# Tuning an antibody Fv against a VRR-NUC domain protein

Target, a VRR-NUC domain protein: MKESYIVKAILKHLKRVPGCFCWKEHGGMYGTAGIPDIIACIGGRFFAFEVKTERGRATKLQEATLRKILAAGGMASVVRSVADVQAVIEDALHRDKDCKGTIHKKEEIPDELDERI

Starting Fv, numbered sequentially along each chain: VH: EVQLQESGPSLVKPSQTLSLTCSVTGDSITNQGWSWIRKFPGNKLEYMGYISINLLTNYHPSLKSRISITRDTSKNQHYLQLSSVTTEDTATYYCANGPFSYWGEGTLVTVSA VL: DIVLTQSPATLSVTPGDSVSLSCRASQSVALILHWYQQKSHESPRLLIKYASKSVSGIPSRFSGSGSGTDFTLSINSVETEDFGMYFCQQSLETPYTFGGGTKLEIK

Here is the predicted structure of the unmutated complex.
């Protein structure tokens, strides 16, 4: 299955998710390197999905960008299906219900993640 | 609060289908997704699969041809089926919620002739 | 699959000691690394999520740190109820995977 078919299926699904605004990123010479394929705001939360086929792997640059998104408090994941995307969304919603702890501080961001922001 | 309890046979013969039930109390199973995890002898934990609120499933690739996770909202239960079992499927089986923050008690299933 | 390697396999300590348990990933899992405790005859219990975030109802003596490939669970002043198995787990991508575990036992 081509990656583009998986991206299309995910976008179709996300448009049906309540409180979701999403789009496909089309990297260009002016954009941030390694931007994930799909960006979504769901219930005020930032989500980024790097889409790969069954055998595909995120590049080193893509993984670094995912780490930066996570360090900034967003949700990011490598996904291969609509089911993967839905699991990430559901995990984020339950994280808020389960957690009463301290918000993660910026000074805990690894130096290598800061290179690209 | 939310409690999970596995039930099913403790002994299954090779080539048969393992069928387990997870009974959920304290919340509706429609409010989140549900997972199955197993623990092999020697303390190795393996994620088996997940069913979302929208009935989308994700399965471990090594199990994809043999596994089915389903649910019944009227009974507030979800189910694991694993076909064509071998002795290597002997493990303690746990149900859990999607993010693995709540786990059932676990049930030992032995696959033996 | 992302392999998580935990070390040491066994830690023998006396109550009151402070310990650190290591989890190393075969490739970066960013911050999406979680820690679980499993005592004898019990189910796993979530201790720390997203490398360092506390979980409601978990004693403050448990803390986590790390990112990328190297993660640590720290237990300050181990108590008798803390003995058991500890597992790390990644959910950056499917299949989600667990580490092989560290057994914390009484010296």
């Amino acid at each position: 299955m081509k990656e583009s078919y998986i991206v299309k299926a995910i976008l179709k699904h996300l448009k049906r998710v309540p409180g979701c605004f999403c789009w496909k990123e089309h990297g260009g010479m002016y954009g941030t390197a390694g931007i994930p394929d799909i960006i979504a705001c769901i219930g005020g939360r930032f989500f980024a999905f790097e889409v790969k086929t069954e055998r595909g792997r995120a590049t080193k640059l893509q993984e670094a960008t995912l780490r930066k998104i996570l360090a900034a408090g967003g949700m990011a994941s490598v996904v291969r299906s609509v089911a993967d995307v839905q699991a990430v969304i559901e995990d984020a919603l339950h994280r808020d219900k389960d957690c009463k702890g301290t918000i993660h501080k910026k000074e805990e961001i690894p130096d290598e993640l800061d290179e690209r922001i | 609060e939310v409690q999970l309890q596995e039930s099913g046979p403790s002994l299954v013969k090779p080539s048969q289908t393992l069928s387990l039930t997870c009974s959920v109390t304290g919340d509706s199973i429609t409010n989140q997704g549900w997972s199955w995890i197993r623990k092999f002898p020697g303390n190795k934990l393996e994620y088996m699969g997940y069913i979302s609120i929208n009935l989308l499933t994700n399965y471990h690739p090594s199990l994809k041809s043999r596994i089915s996770i389903t649910r019944d909202t009227s009974k507030n239960q979800h189910y694991l089926q694993l076909s064509s079992v071998t002795t290597e499927d002997t493990a303690t089986y746990y149900c859990a919620n999607g993010p693995f923050s709540y786990w059932g008690e676990g049930t030992l299933v032995t696959v033996s002739a | 699959d992302i392999v998580l390697t935990q070390s040491p396999a066994t830690l023998s300590v006396t109550p009151g000691d402070s310990v650190s348990l290591s989890c190393r990933a075969s490739q970066s899992v960013a911050l999406i690394l979680h820690w679980y405790q499993q005592k004898s005859h019990e189910s796993p219990r979530l201790l720390i999520k997203y490398a360092s975030k506390s979980v409601s109802g978990i004693p403050s003596r448990f803390s986590g740190s790390g990112s990328g490939t190297d993660f640590t669970l720290s237990i300050n002043s181990v108590e008798t109820e803390d003995f058991g198995m500890y597992f790390c787990q990644q959910s950056l991508e499917t299949p989600y995977t667990f580490g092989g575990g560290t057994k914390l036992e009484i010296k």

Every structure and change in binding here is computed, not measured.

## Variant 1

Problem: Is heavy-chain L56->E/T57->M/Y102->R worse at binding than the starting design?

Solution: Yes, it is predicted to be far worse. Heavy-chain L56 originally rests against target V82 and A83, a nonpolar patch that probably disfavors glutamate. The other two positions make little contact, but the variant cannot be placed reliably, so the cause is uncertain.

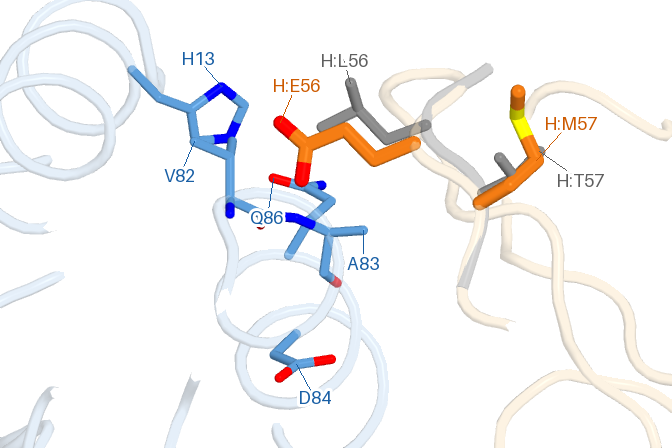
Heavy-chain L56->E/T57->M overlaid on the earlier pose, with old side chains gray, new ones orange and target residues, including V82 and A83, blue. The close-ups each come from a single predicted structure, whose polar contacts are dashed; a bond that most other predictions lack is treated as absent in the text.

## Variant 2

Problem: Does heavy-chain G33->R/Y50->A with light-chain S54->W reduce affinity?

Solution: Yes, predicted affinity falls sharply, and no dependable pose emerges. In the current lead, heavy-chain Y50 and the G33 backbone both hydrogen-bond to target E90. Alanine removes the tyrosine's hydroxyl, and arginine may crowd the site.

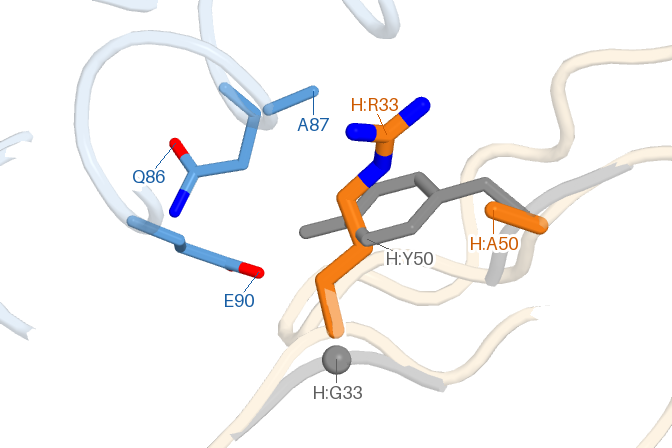
Heavy-chain G33->R/Y50->A overlaid on the earlier pose near target A87 and E90.

## Variant 3

Problem: Is binding preserved with heavy-chain S52->H and light-chain S28->N?

Solution: No, modelled binding is greatly reduced, and the placement becomes uncertain. Heavy-chain S52 lies against target Q86, where a ring may not fit, while light-chain S28 only grazes target E63 and R67.

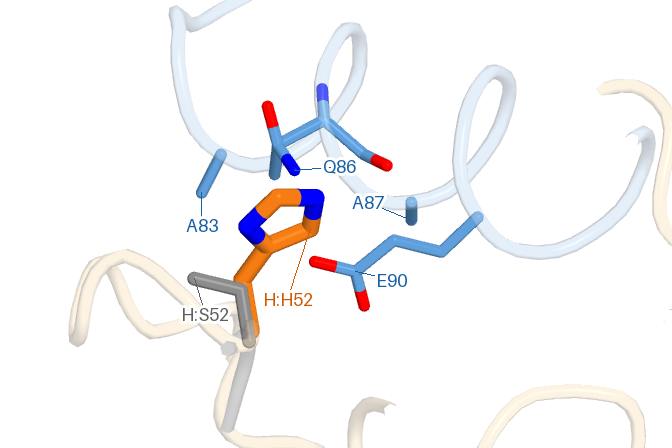
Heavy-chain S52->H overlaid on the earlier pose near target Q86 and E90.

## Variant 4

Problem: How does binding shift, if at all, with heavy-chain Q32->N/N54->L and light-chain I32->H?

Solution: It shifts far downward in the prediction. The original residues touch target H94, Q86 and L70, respectively. The latter two mutations may spoil a polar and a nonpolar pairing, though no reliable structure confirms this.

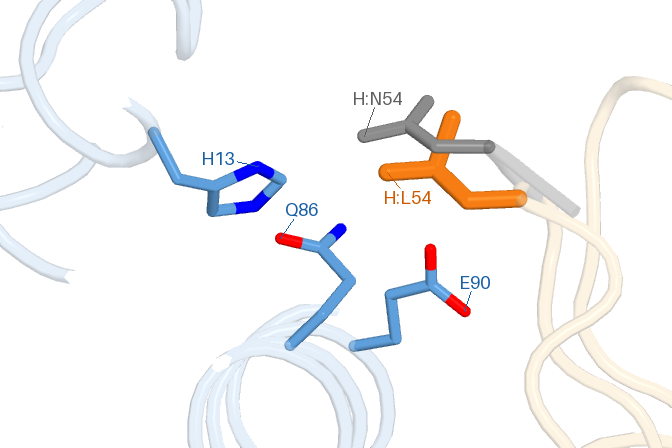
Heavy-chain N54->L near target H13, Q86 and E90.

## Variant 5

Problem: I only have budget for improvements. Does heavy-chain Q32->D/I53->K/P99->H qualify?

Solution: It doesn't; computed binding drops steeply, with no settled pose. Heavy-chain I53 sits against target E90, and heavy-chain P99 against target D91 and H94. Lysine offers a complementary charge, but the original shapes and proline's rigidity may matter more.

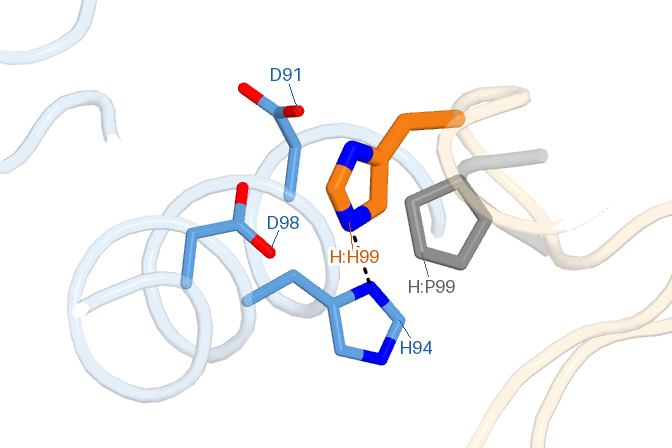
Heavy-chain P99->H near target D91, H94 and D98.

## Variant 6

Problem: Is heavy-chain Q32->H/T57->L with light-chain A30->V positive, negative or null for affinity?

Solution: Positive, according to the prediction, and this becomes the current lead. Light-chain A30 touches only target R67, whereas valine also reaches the nonpolar L66 and L70. Heavy-chain H32 adds a hydrogen bond to target H94, while heavy-chain L57 merely brushes target A83. The gains apparently outweigh losing the heavy-chain G33 bond to target E90 and the heavy-chain P99 contact with target H94, though no single mutation can be credited.

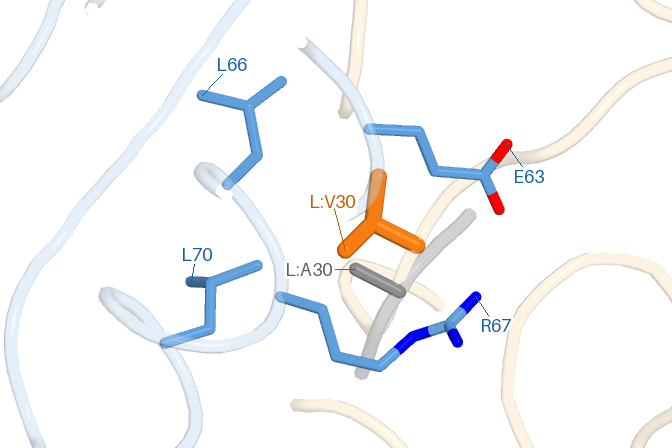
Light-chain A30->V near target L66, R67 and L70.

## Variant 7

Problem: Is heavy-chain N31->R/P99->D with light-chain L92->N worse than the current lead?

Solution: Yes, it is predicted to be much worse, and its pose is unresolved. Aspartate at heavy-chain 99 would face target D91, inviting repulsion. Light-chain 92 also loses the nonpolar side chain that lies against target V78.

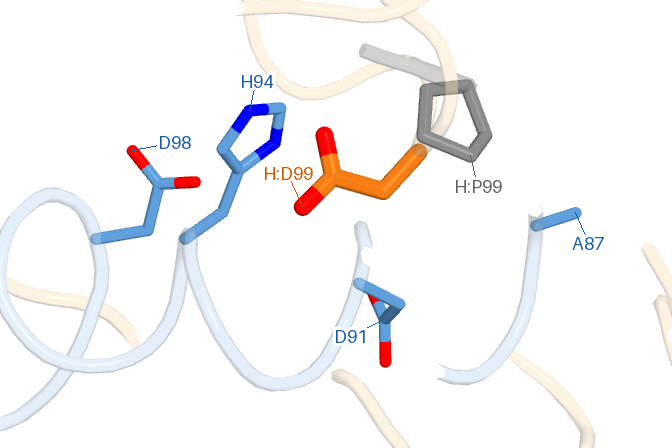
Heavy-chain P99->D near target D91, H94 and D98.

## Variant 8

Problem: Does light-chain S28->Y/V30->Y reduce affinity?

Solution: Yes, expected affinity decreases. The binder moves, and light-chain 30 leaves target L66, R67 and L70 for V82, while light-chain Y28 finds no stable partner. Tyrosine may be too bulky for valine's site.

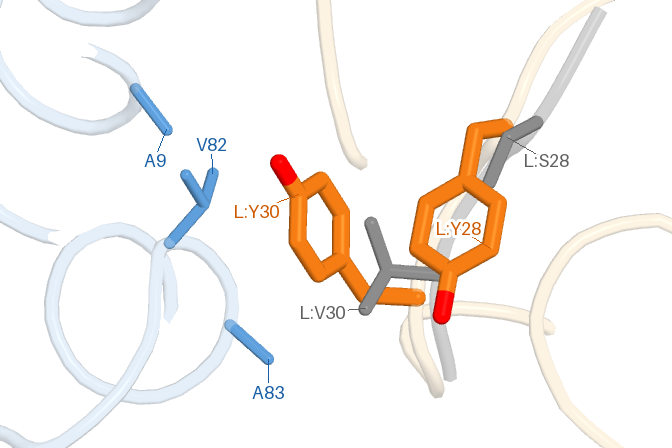
Light-chain S28->Y/V30->Y near target V82 and A83, with the old binder overlaid on the new pose.

## Variant 9

Problem: Is binding preserved with light-chain Q27->W/V30->W/E93->F?

Solution: No, predicted binding is severely reduced, with no trustworthy placement. Aromatic rings replace residues that hydrogen-bond to target R57, fit against target L66 and L70, and form a salt bridge with target R80. Crowding and lost polar pairings could both contribute.

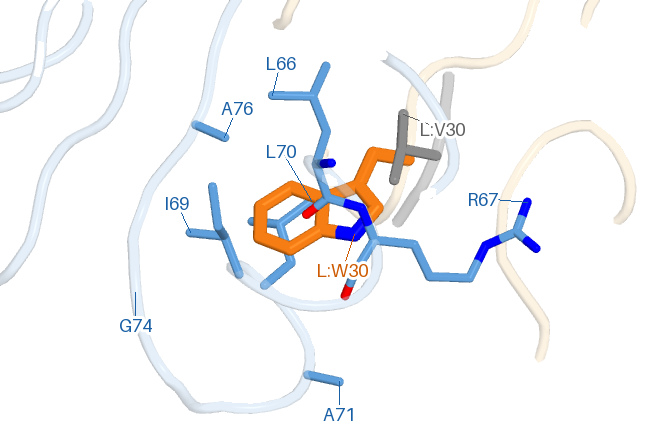
Light-chain V30->W overlaid on the earlier pose near target L66, R67 and L70.

## Variant 10

Problem: Can you tell me how binding shifts with heavy-chain I53->F and light-chain L92->T?

Solution: Computed binding shifts steeply downward. Heavy-chain F53 keeps isoleucine's contacts with target E90, but the binder repositions and light-chain T92 scarcely reaches target S77 and V78. The shorter side chain probably covers V78 too poorly.

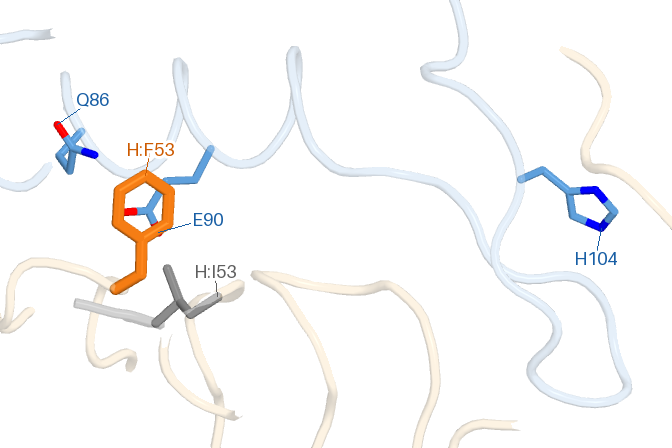
Heavy-chain I53->F near target Q86, E90 and H104.

## Variant 11

Problem: I can only fund improvements. Does heavy-chain Y50->H/I53->K with light-chain V30->E qualify?

Solution: It doesn't; predicted binding plunges, leaving the pose undetermined. Both heavy-chain mutations alter partners of target E90, and the new glutamate would put a charge beside target L66 and L70. Either disturbance could be responsible.

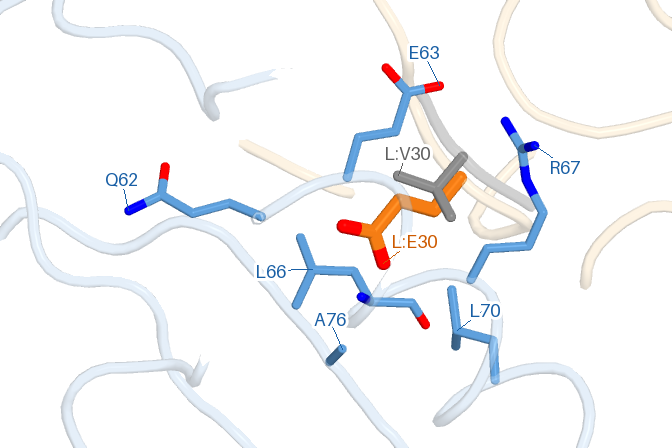
Light-chain V30->E overlaid on the earlier pose near target E63, L66 and L70.

## Variant 12

Problem: Is heavy-chain N31->F with light-chain S28->D/V30->L positive, negative or null for affinity?

Solution: Negative, the prediction suggests. Heavy-chain F31 gains contact with target H104, light-chain L30 extends to target E63, and light-chain D28 forms a salt bridge with target R67. However, that aspartate also approaches the like-charged E63, and light-chain H34 and E93 lose interactions with target R95 and V78, respectively. These costs may outweigh the additions.

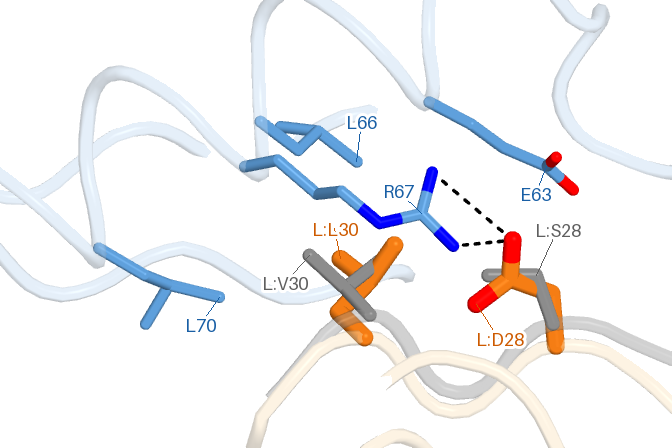
Light-chain S28->D/V30->L near target E63, L66, R67 and L70.

## Variant 13

Problem: Is heavy-chain P99->N with light-chain S28->H worse than the current lead?

Solution: Yes, modelled binding is far worse, without a credible pose. Light-chain S28 hardly meets target E63, whereas heavy-chain P99 leans on target D91. Removing proline may loosen its loop, though the histidine could also contribute.

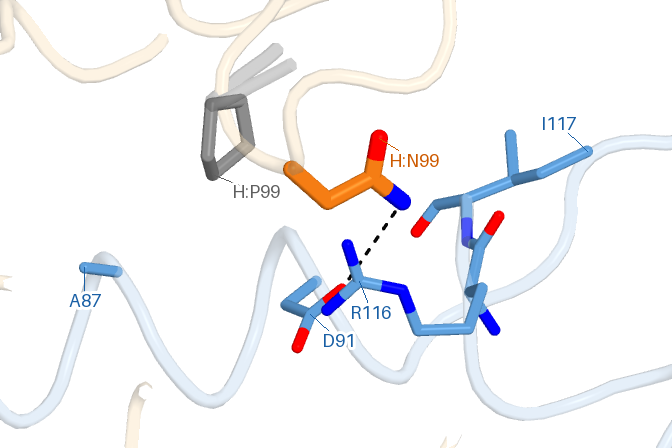
Heavy-chain P99->N near target A87 and D91.

## Variant 14

Problem: Does heavy-chain G33->D/Y50->R with light-chain S56->L reduce affinity?

Solution: Yes, predicted affinity decreases greatly, and the arrangement is unclear. Heavy-chain Y50 normally contacts target A87 and bonds to E90. Arginine may not reproduce that fit, and aspartate could repel E90.

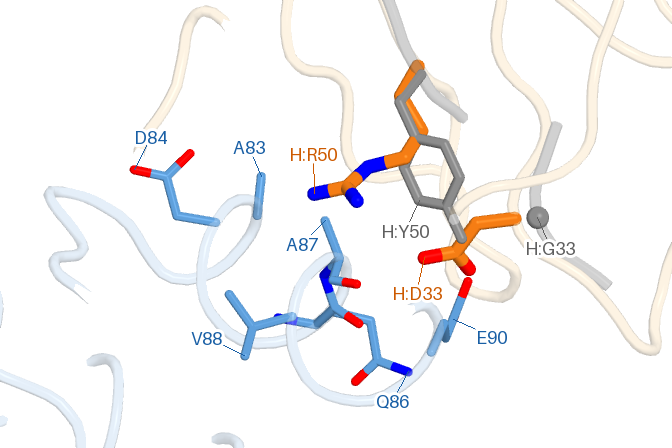
Heavy-chain G33->D/Y50->R overlaid on the earlier pose near target A87 and E90.

## Variant 15

Problem: Is binding preserved with heavy-chain N31->T and light-chain L92->Y?

Solution: Preserved and improved in the prediction, making this the current lead. Heavy-chain 31 has no lasting contact before or after. Light-chain Y92 stays against target V78 but gives up leucine's backbone hydrogen bonds to S77 and V78. As the binder shifts, heavy-chain N58 trades its bond with target D84 for one with the A83 backbone, heavy-chain S101 meets target H94, and light-chain V30 leaves target L70. The gain may come from this overall reseating, and neither mutation is tested alone.

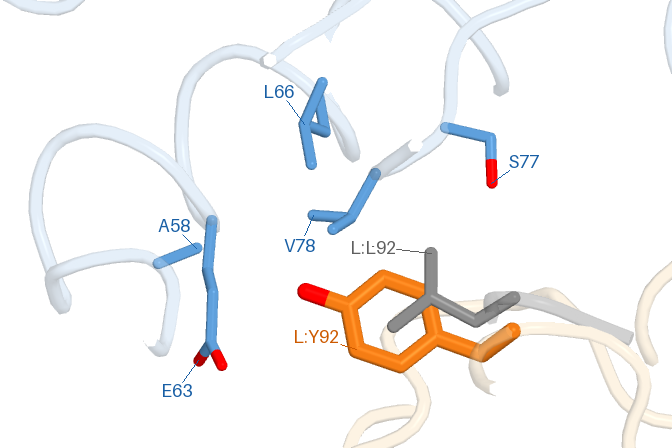
Light-chain L92->Y near target L66, S77 and V78.

## Variant 16

Problem: How does binding shift, if at all, with heavy-chain G33->Y/N54->Y/N58->S?

Solution: Predicted binding shifts sharply downward. The new tyrosines add contacts, including target A87 and H13, but serine loses asparagine's bond to target A83. The binder moves, and heavy-chain Y50 and S101 lose their bonds to target E90 and H94. The added bulk probably displaces better interactions.

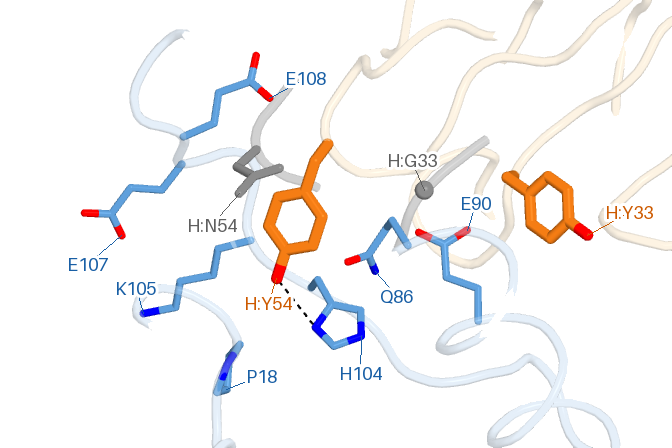
Heavy-chain G33->Y/N54->Y near target Q86 and E90.

## What this target wants

Variant 15 is the best design, predicted to bind far better than the start. It carries heavy-chain N31->T/Q32->H/T57->L and light-chain A30->V/L92->Y.

Final sequence: VH: EVQLQESGPSLVKPSQTLSLTCSVTGDSITTHGWSWIRKFPGNKLEYMGYISINLLLNYHPSLKSRISITRDTSKNQHYLQLSSVTTEDTATYYCANGPFSYWGEGTLVTVSA VL: DIVLTQSPATLSVTPGDSVSLSCRASQSVVLILHWYQQKSHESPRLLIKYASKSVSGIPSRFSGSGSGTDFTLSINSVETEDFGMYFCQQSYETPYTFGGGTKLEIK

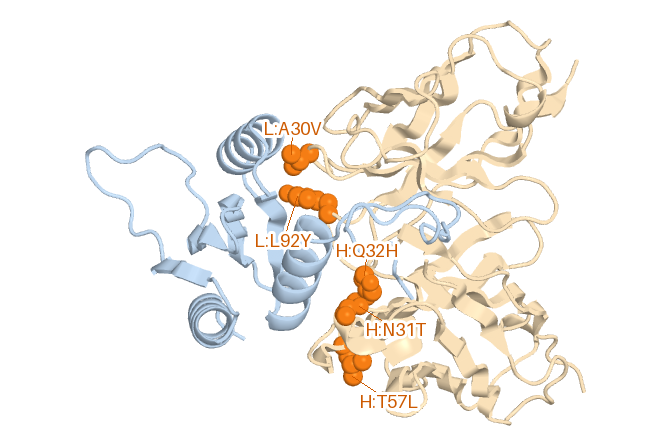
The final complex, with the target pale blue, the binder pale orange and side chains that differ from the start as orange spheres.

Because the mutations come in groups, individual preferences are inferences. On the heavy-chain side, the predictions favor Y50 and I53 hydrogen-bonding to target E90, with a small G33 nearby. They also favor nonpolar L56 against target V82 and A83, polar N54 and N58 at target Q86 and A83, and rigid P99 against target D91.

On the light-chain side, they favor compact, nonpolar V30 beside target L66 and R67, nonpolar L31 and I32 on target L70, a large side chain such as Y92 over target V78, and acidic E93 opposite target R80.

They disfavor acids near target E63, E90 or D91, bulky rings at light-chain 30, and small polar residues at light-chain 92. Extra contacts alone do not ensure better predicted binding.